# Exploring a nanobody interface with thiamine biosynthesis protein ThiS

The target is ThiS from the Bacteroidota/Chlorobiota group: MNIKINGEILELNEKTNLSEFVTHRLNGKEPRGIAVALNDMIIPKSKWNETILSENDNVEIVHAVQGG

The starting binder is a nanobody (VHH) of 122 residues: QVQLQESGGGLVQAGGSLRLSCAASGNIPIIRVMGWYRQAPGKEREFVASISRSGRTYYADSVKGRFTISRDNAKNTVYLQMNSLKPEDTAVYYCAVIASRSSSDNDLYVYWGQGTQVTVSS

Modelled complex:
Amino acid sequence: MNIKINGEILELNEKTNLSEFVTHRLNGKEPRGIAVALNDMIIPKSKWNETILSENDNVEIVHAVQGG
Amino acid sequence: QVQLQESGGGLVQAGGSLRLSCAASGNIPIIRVMGWYRQAPGKEREFVASISRSGRTYYADSVKGRFTISRDNAKNTVYLQMNSLKPEDTAVYYCAVIASRSSSDNDLYVYWGQGTQVTVSS
């Protein structure tokens, strides 16, 4: 299945949730100071495990900034 | 630095309407996505609606047909027209934006507002 990650197409061979996906993209590092948008929706970290990636999903890993 | 200012919250009777506004200011060259989220007491913050720079919209199922998101790109302002309000819509509503800091910066950033209270009485 194909998804978009930060503007690039990526093929996933298996069903993957956001938590697994982010962990892999960060090489196991803690996701400090980041947020994830899925299809223009910000997904809180508490929901990453239950959020399953689907065909043509648009994923953006972005910097989380404290409000100014 | 980006600053978000929400307005338009308040107390309204069930069946009524409110219009929320959120203006983004500061050094913001490109705002890709603007959106609204809400948090009721004892619940997690949930998605309400988003709008892209090109005008593509998404809505939570619980608000479809009642709420309308729009944006004014010249003013960097997002609006949420809330009609047919229900007590279940009572929450603090937060504005959020996804933006780059410059046209040459590939990194994206999420900024949050401070929130505005919406209370719907039965």

The site includes a target loop running from Asn39 to Ile42 and a stretch, mostly strand, from Glu60 to Val65. The binder meets the loop with its framework and its first two complementarity-determining regions, CDR1 and CDR2, while CDR3 pairs with the strand through backbone hydrogen bonds. Numbering is sequential along each chain and follows no antibody scheme.

Every structure and binding effect described here is computed rather than measured. Each round makes one substitution in the incumbent, the best design so far.

## Round 1: Tyr58Asn

Introducing Tyr58Asn is predicted to raise binding to the target. In CDR2, the tyrosine rests against target Asp40, whereas asparagine donates a hydrogen bond to the backbone of target Asn39. A short amide probably suits this polar loop better than an aromatic ring does. Asn58 is carried forward.

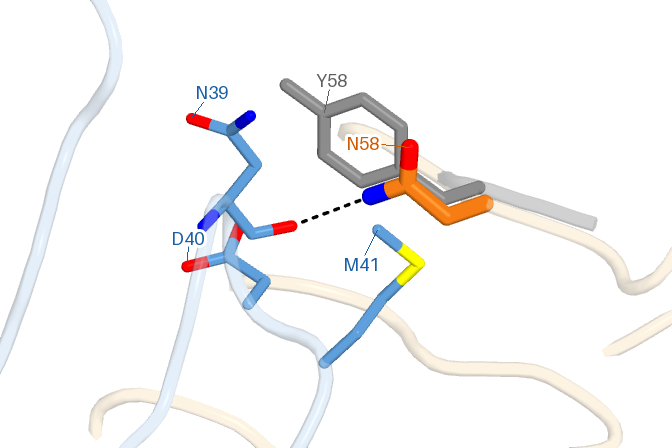
Tyr58Asn, with the old side chain in gray, the new one in orange, and target Asn39, Asp40 and Met41 in blue. Only one of the repeated predictions is pictured each time, with dashes for its possible hydrogen bonds; some don't hold up in repeat predictions, and the text doesn't count them.

## Round 2: Asn106Arg

The Asn106Arg variant's affinity for the target is estimated to be close to the incumbent's. Neither side chain at this CDR3 position holds a lasting contact with ThiS, so the added length and positive charge apparently find no useful partner. Asn106 stays.

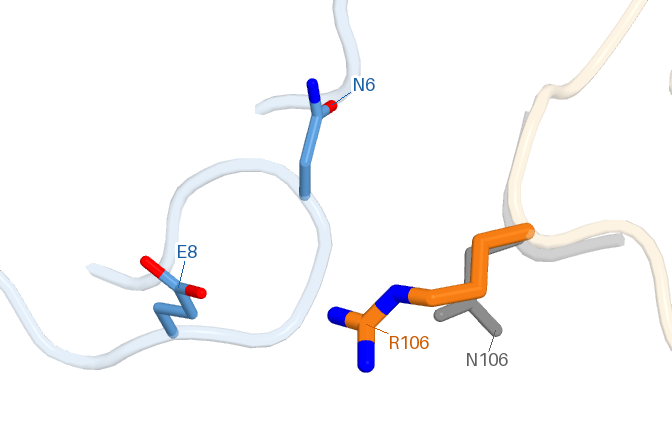
Asn106Arg, shown with target Asn6 and Glu8.

## Round 3: Ile30Arg

Predicted affinity after Ile30Arg is essentially unchanged. This CDR1 position does not engage the target as either isoleucine or arginine. Elsewhere, binder Asp107 loses its contact with target His63 at no evident cost. The incumbent keeps Ile30.

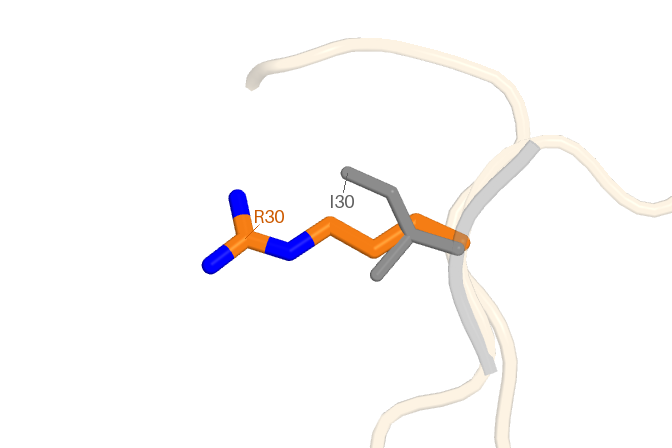
Ile30Arg, with no target residue near enough to draw.

## Round 4: Val110Tyr

Versus the incumbent, Val110Tyr is predicted to bind far worse. Val110 lies in the paired stretch of CDR3, with its backbone hydrogen-bonded to target His63 and Val65 and its side chain against target Ile42 and Val62. The variant cannot be placed reliably on ThiS, so its contacts are unknown. A plausible reading is that the large ring does not fit this hydrophobic patch. Valine stays.

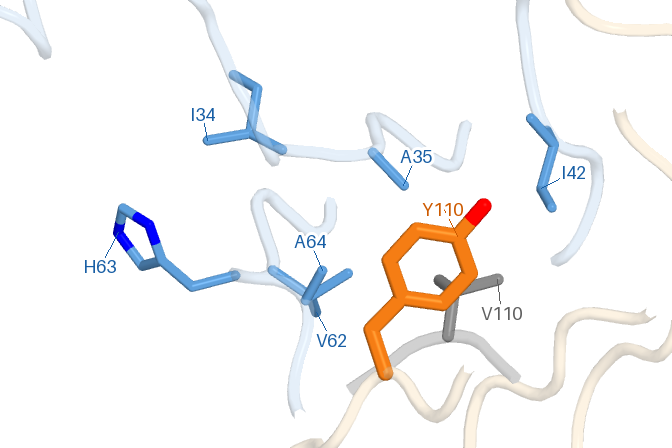
Val110Tyr among target Ile34, Ala35, Ile42, Val62, His63 and Ala64.

## Round 5: Arg53Ser

Introducing Arg53Ser is expected to raise binding. The substitution trades a long, positively charged CDR2 side chain for a small polar one. Neither makes a stable contact with the target, so the contacts do not explain the gain. Ser53 joins Asn58 in the incumbent.

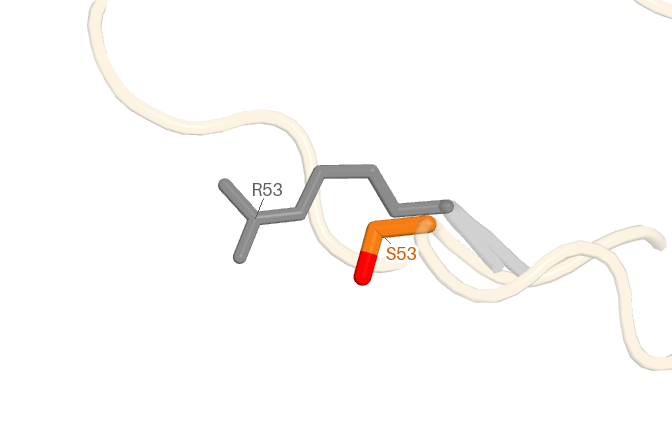
Arg53Ser, with no target residue within drawing range.

## Round 6: Tyr111Asn

The Tyr111Asn variant's affinity is estimated to be lower than the incumbent's. Both residues at this CDR3 position lie against target Val65. The visible difference is in CDR1, where binder Arg32, which by now forms a salt bridge with target Asp40 and leans on target Glu60, loses both interactions. That distant change may contribute, but the local contacts offer little explanation. Tyr111 is retained.

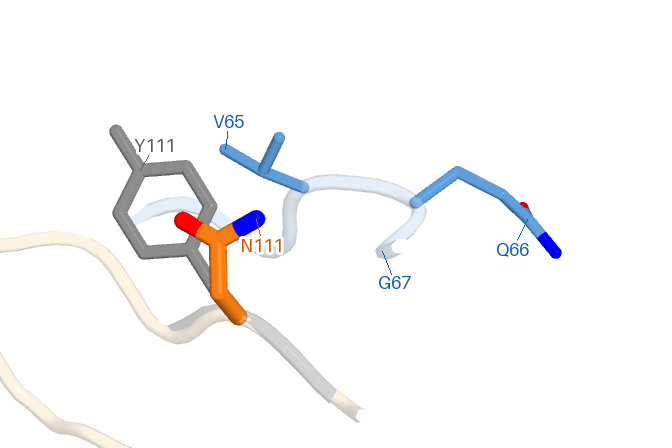
Tyr111Asn beside target Val65, Gln66 and Gly67.

## Round 7: Ser50Ile

Computed affinity after Ser50Ile is sharply reduced. This CDR2 serine sits against target Asp40 and hydrogen-bonds to its backbone. Isoleucine keeps the packing but has no hydroxyl to make the bond. Binder Asn58 also loses its bond to target Asn39, and binder Arg32 lets go of target Asp40 and Glu60. The bulkier side chain probably disturbs the whole polar network around the loop. Ser50 stays.

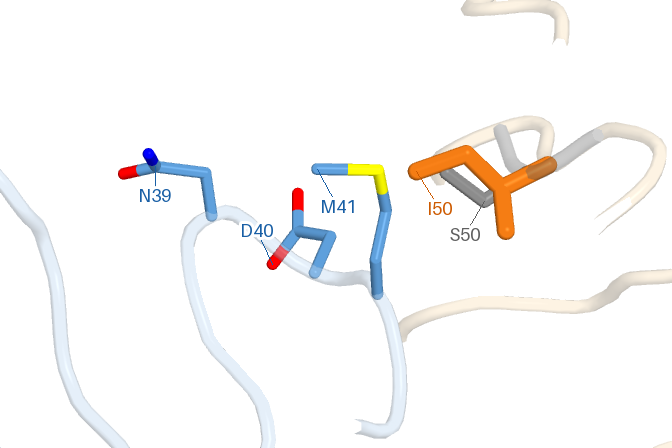
Ser50Ile next to target Asn39, Asp40 and Met41.

## Round 8: Arg56Leu

Versus the incumbent, Arg56Leu is modelled to bind worse. Arg56, in CDR2, forms a salt bridge with target Asp40 in the starting design but only grazes it in the incumbent, as does leucine. Charges attract beyond touching distance, so arginine may still help near this acidic residue. A new contact between binder Gln3 and target Gly68 does not compensate, and Arg56 is kept.

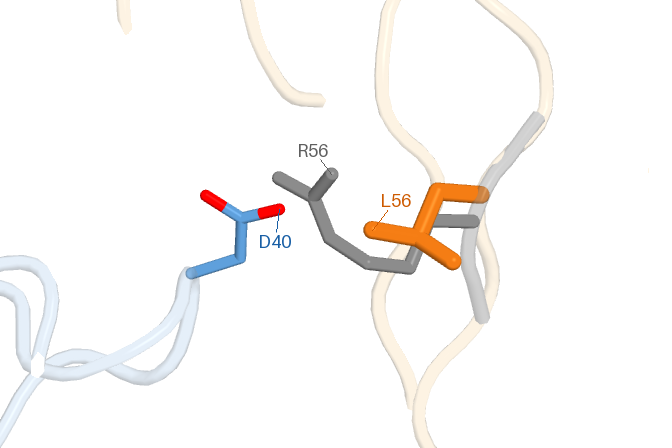
Arg56Leu with target Asp40.

## Round 9: Leu108Phe

Introducing Leu108Phe is predicted to lower binding. In CDR3, Leu108 lies across target Glu60 and Val62 and pairs its backbone with target His63. Phenylalanine preserves these contacts and reaches target Asn6, to which binder Asn106 gains a backbone hydrogen bond. However, binder Arg32 parts from target Asp40 and Glu60, and binder Asp107 from target His63. Accommodating the ring may cost more than its extra reach returns. Leu108 stays.

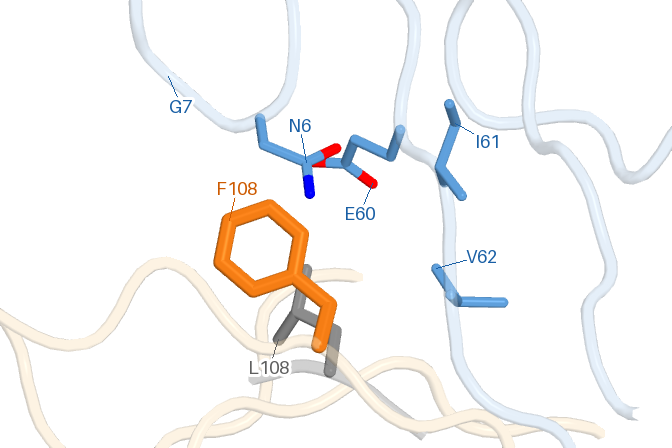
Leu108Phe with target Asn6, Gly7, Glu60, Ile61 and Val62.

## Round 10: Val110Met

The Val110Met variant's affinity is estimated to be far below the incumbent's. The valine now rests on target Val62 and Ala64, with its backbone pairing intact. Methionine yields no trustworthy bound arrangement. Since it is also nonpolar, hydrophobicity alone seems insufficient here, and its long, flexible chain may be a poor shape for the space. The substitution is dropped.

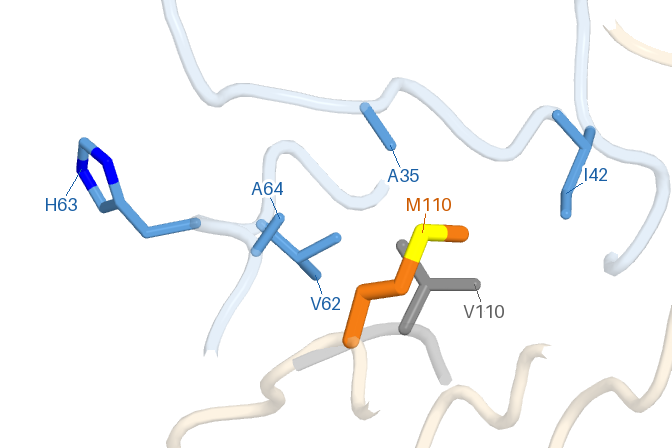
Val110Met among target Ala35, Ile42, Val62, His63 and Ala64.

## Round 11: Val110Ala

Predicted affinity after Val110Ala is reduced. Alanine maintains the backbone hydrogen bonds to target His63 and Val65, but its methyl group no longer reaches target Val62 and Ala64. This suggests that side-chain packing adds something the backbone pairing cannot supply alone. Val110 remains.

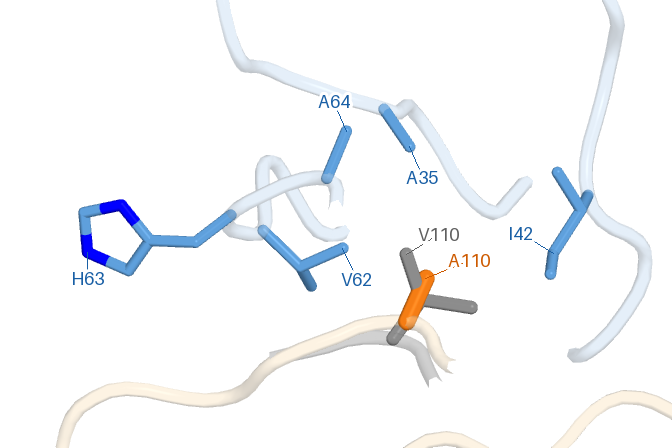
Val110Ala with target Ala35, Ile42, Val62, His63 and Ala64.

## Round 12: Asp107Glu

Versus the incumbent, Asp107Glu is expected to bind about equally well. Both acidic residues at this CDR3 position touch target His63, and the longer glutamate adds a hydrogen bond to it. Such a bond can bring little net gain, because it competes with water and restrains a flexible side chain. The incumbent keeps Asp107.

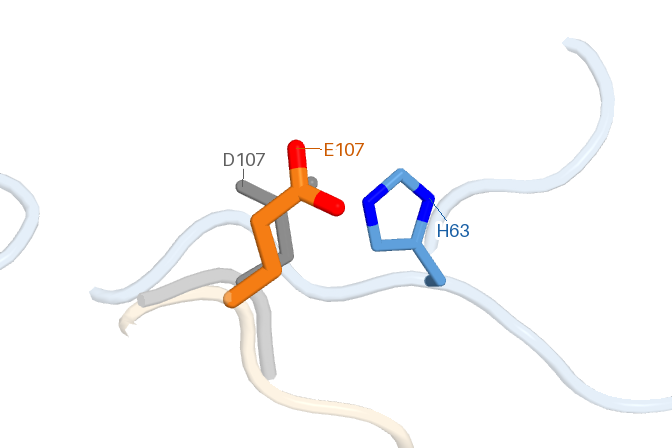
Asp107Glu beside target His63.

## Round 13: Val110Leu

Introducing Val110Leu is predicted to raise binding. Leucine preserves the backbone bonds to target His63 and Val65, while the side-chain contact moves from target Val62 and Ala64 to target Ile42. Binder Trp112 loses its own contact with that isoleucine. Leucine branches one carbon farther from the backbone than valine, which may let it fill the space more comfortably. Leu110 is carried forward with Ser53 and Asn58.

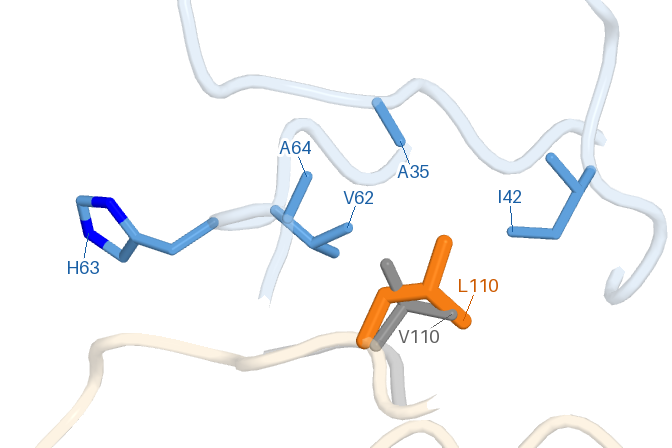
Val110Leu among target Ala35, Ile42, Val62, His63 and Ala64.

## Round 14: Leu110Ile

The Leu110Ile variant's affinity is estimated to be lower than that of the new incumbent. Isoleucine keeps the backbone pairing and touches target Val62 and Ala64 as well as Ile42, but binder Ile98 loses its contact with target Ile42. Because the two side chains are isomers, the difference probably comes from where they branch. Touching more residues need not mean fitting better. Leu110 stays.

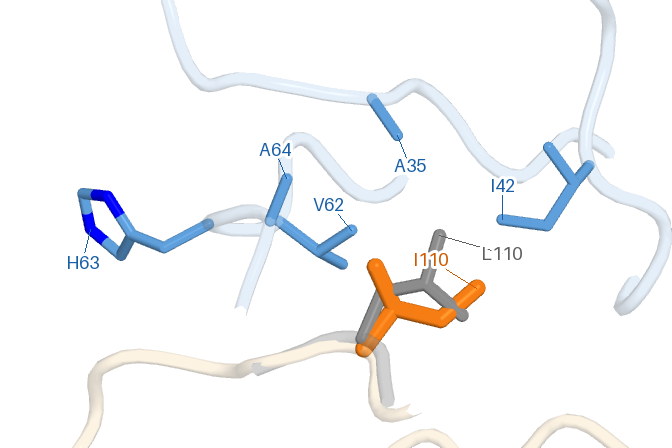
Leu110Ile with target Ala35, Ile42, Val62, His63 and Ala64.

## Round 15: Leu108Phe

Computed affinity after Leu108Phe, now made alongside Leu110, is again reduced. The ring adds target Asn6 to leucine's contacts with target Glu60, Val62 and His63. This time nothing is lost elsewhere, so the losses seen in round 9 are unlikely to be the whole explanation. The ring itself may fit less well, although the contacts do not show why. Leu108 is kept.

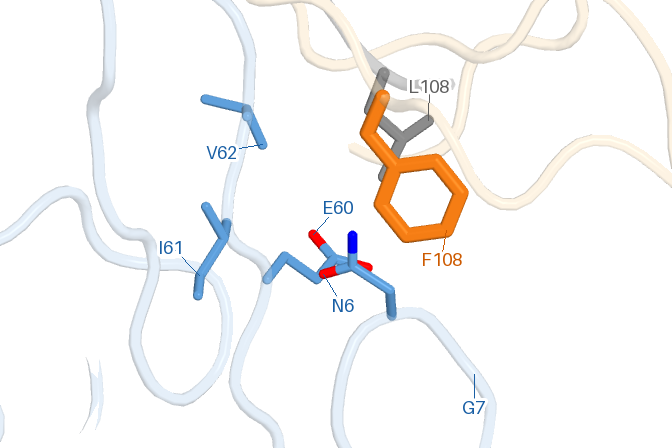
Leu108Phe beside target Asn6, Gly7, Glu60, Ile61 and Val62.

## Round 16: Tyr109Leu

Versus the incumbent, Tyr109Leu is predicted to bind worse. This CDR3 tyrosine spans target His63 and Val65, whereas leucine reaches only the valine. Binder Asp107 also leaves target His63 and binder Ile98 leaves target Ile42, although binder Leu110 picks up target Val62. The broad aromatic ring probably covers this face of the strand better. Tyr109 stays.

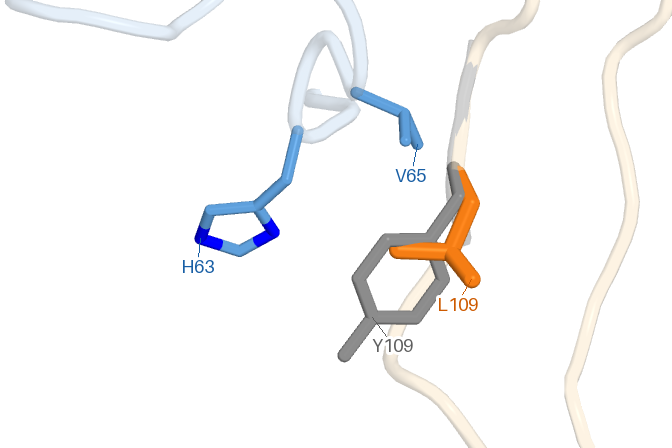
Tyr109Leu with target His63 and Val65.

## Round 17: Tyr111Thr

Introducing Tyr111Thr is expected to leave binding roughly intact. Threonine only brushes target Val65, on which tyrosine rests, and binder Trp112 takes over from binder Ile98 in touching target Ile42. The ring therefore seems dispensable despite the asparagine result in round 6, perhaps because threonine's branched side chain favors an extended backbone. With no clear gain, Tyr111 remains.

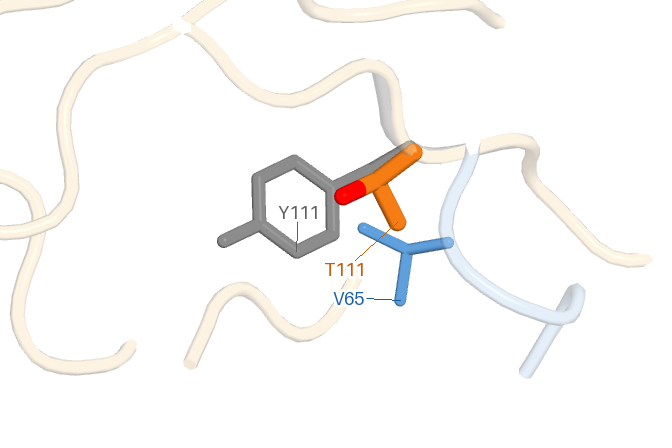
Tyr111Thr beside target Val65.

## Round 18: Ile98Leu

The Ile98Leu variant's affinity is estimated to be lower than the incumbent's. At this CDR3 position, leucine keeps the contact with target Ile42 and adds target Val62, while binder Gln114 reaches target Gly68. Binder Ser50, however, no longer sits snugly against target Asp40. A small shift away from the polar loop may outweigh the added contacts. Ile98 is retained.

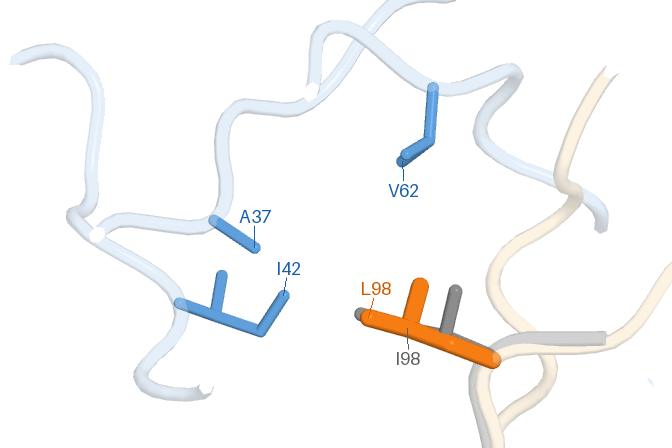
Ile98Leu with target Ala37, Ile42 and Val62.

## The resulting design

The best design overall carries Arg53Ser, Tyr58Asn and Val110Leu. It is predicted to bind far better than the starting nanobody, and its interface is modelled with confidence.

Its sequence is: QVQLQESGGGLVQAGGSLRLSCAASGNIPIIRVMGWYRQAPGKEREFVASISSSGRTNYADSVKGRFTISRDNAKNTVYLQMNSLKPEDTAVYYCAVIASRSSSDNDLYLYWGQGTQVTVSS

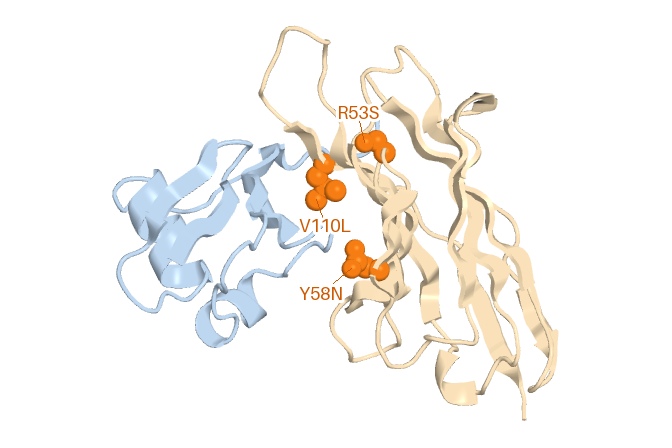
The whole final complex, with ThiS in pale blue, the nanobody in pale orange, and the side chains that differ from the start as orange spheres.

## What ThiS wants from a binder

Along the target strand, the predictions favor a CDR3 whose positions 108 and 110 pair by their backbones with target His63 and Val65. Binder position 110 is especially selective, and leucine, resting on target Ile42, is the best residue tried. Leucine is also preferred at 108, tyrosine at 109 and isoleucine at 98. Position 111 accepts tyrosine or threonine more readily than asparagine.

At target Asn39 and Asp40, the predictions favor small polar side chains that bond to the backbone, namely binder Ser50 and Asn58, with the positive Arg56 nearby. Binder position 53 does better as serine than as arginine, for reasons the contacts leave open. The final model also joins binder Arg32 to target Glu60 by a salt bridge, and sets framework Tyr37, Glu44 and Phe47 against target Ile42, Ser46 and Met41, respectively, though no round tests these positions.

The predictions argue most strongly against tyrosine or methionine at binder position 110 and isoleucine at 50. They also disfavor alanine at 110 and phenylalanine at 108, and give no reward for arginine at 30 or 106. Overall, they favor preserving the backbone hydrogen bonds and matching side-chain shape to the site over simply adding bulk or contacts.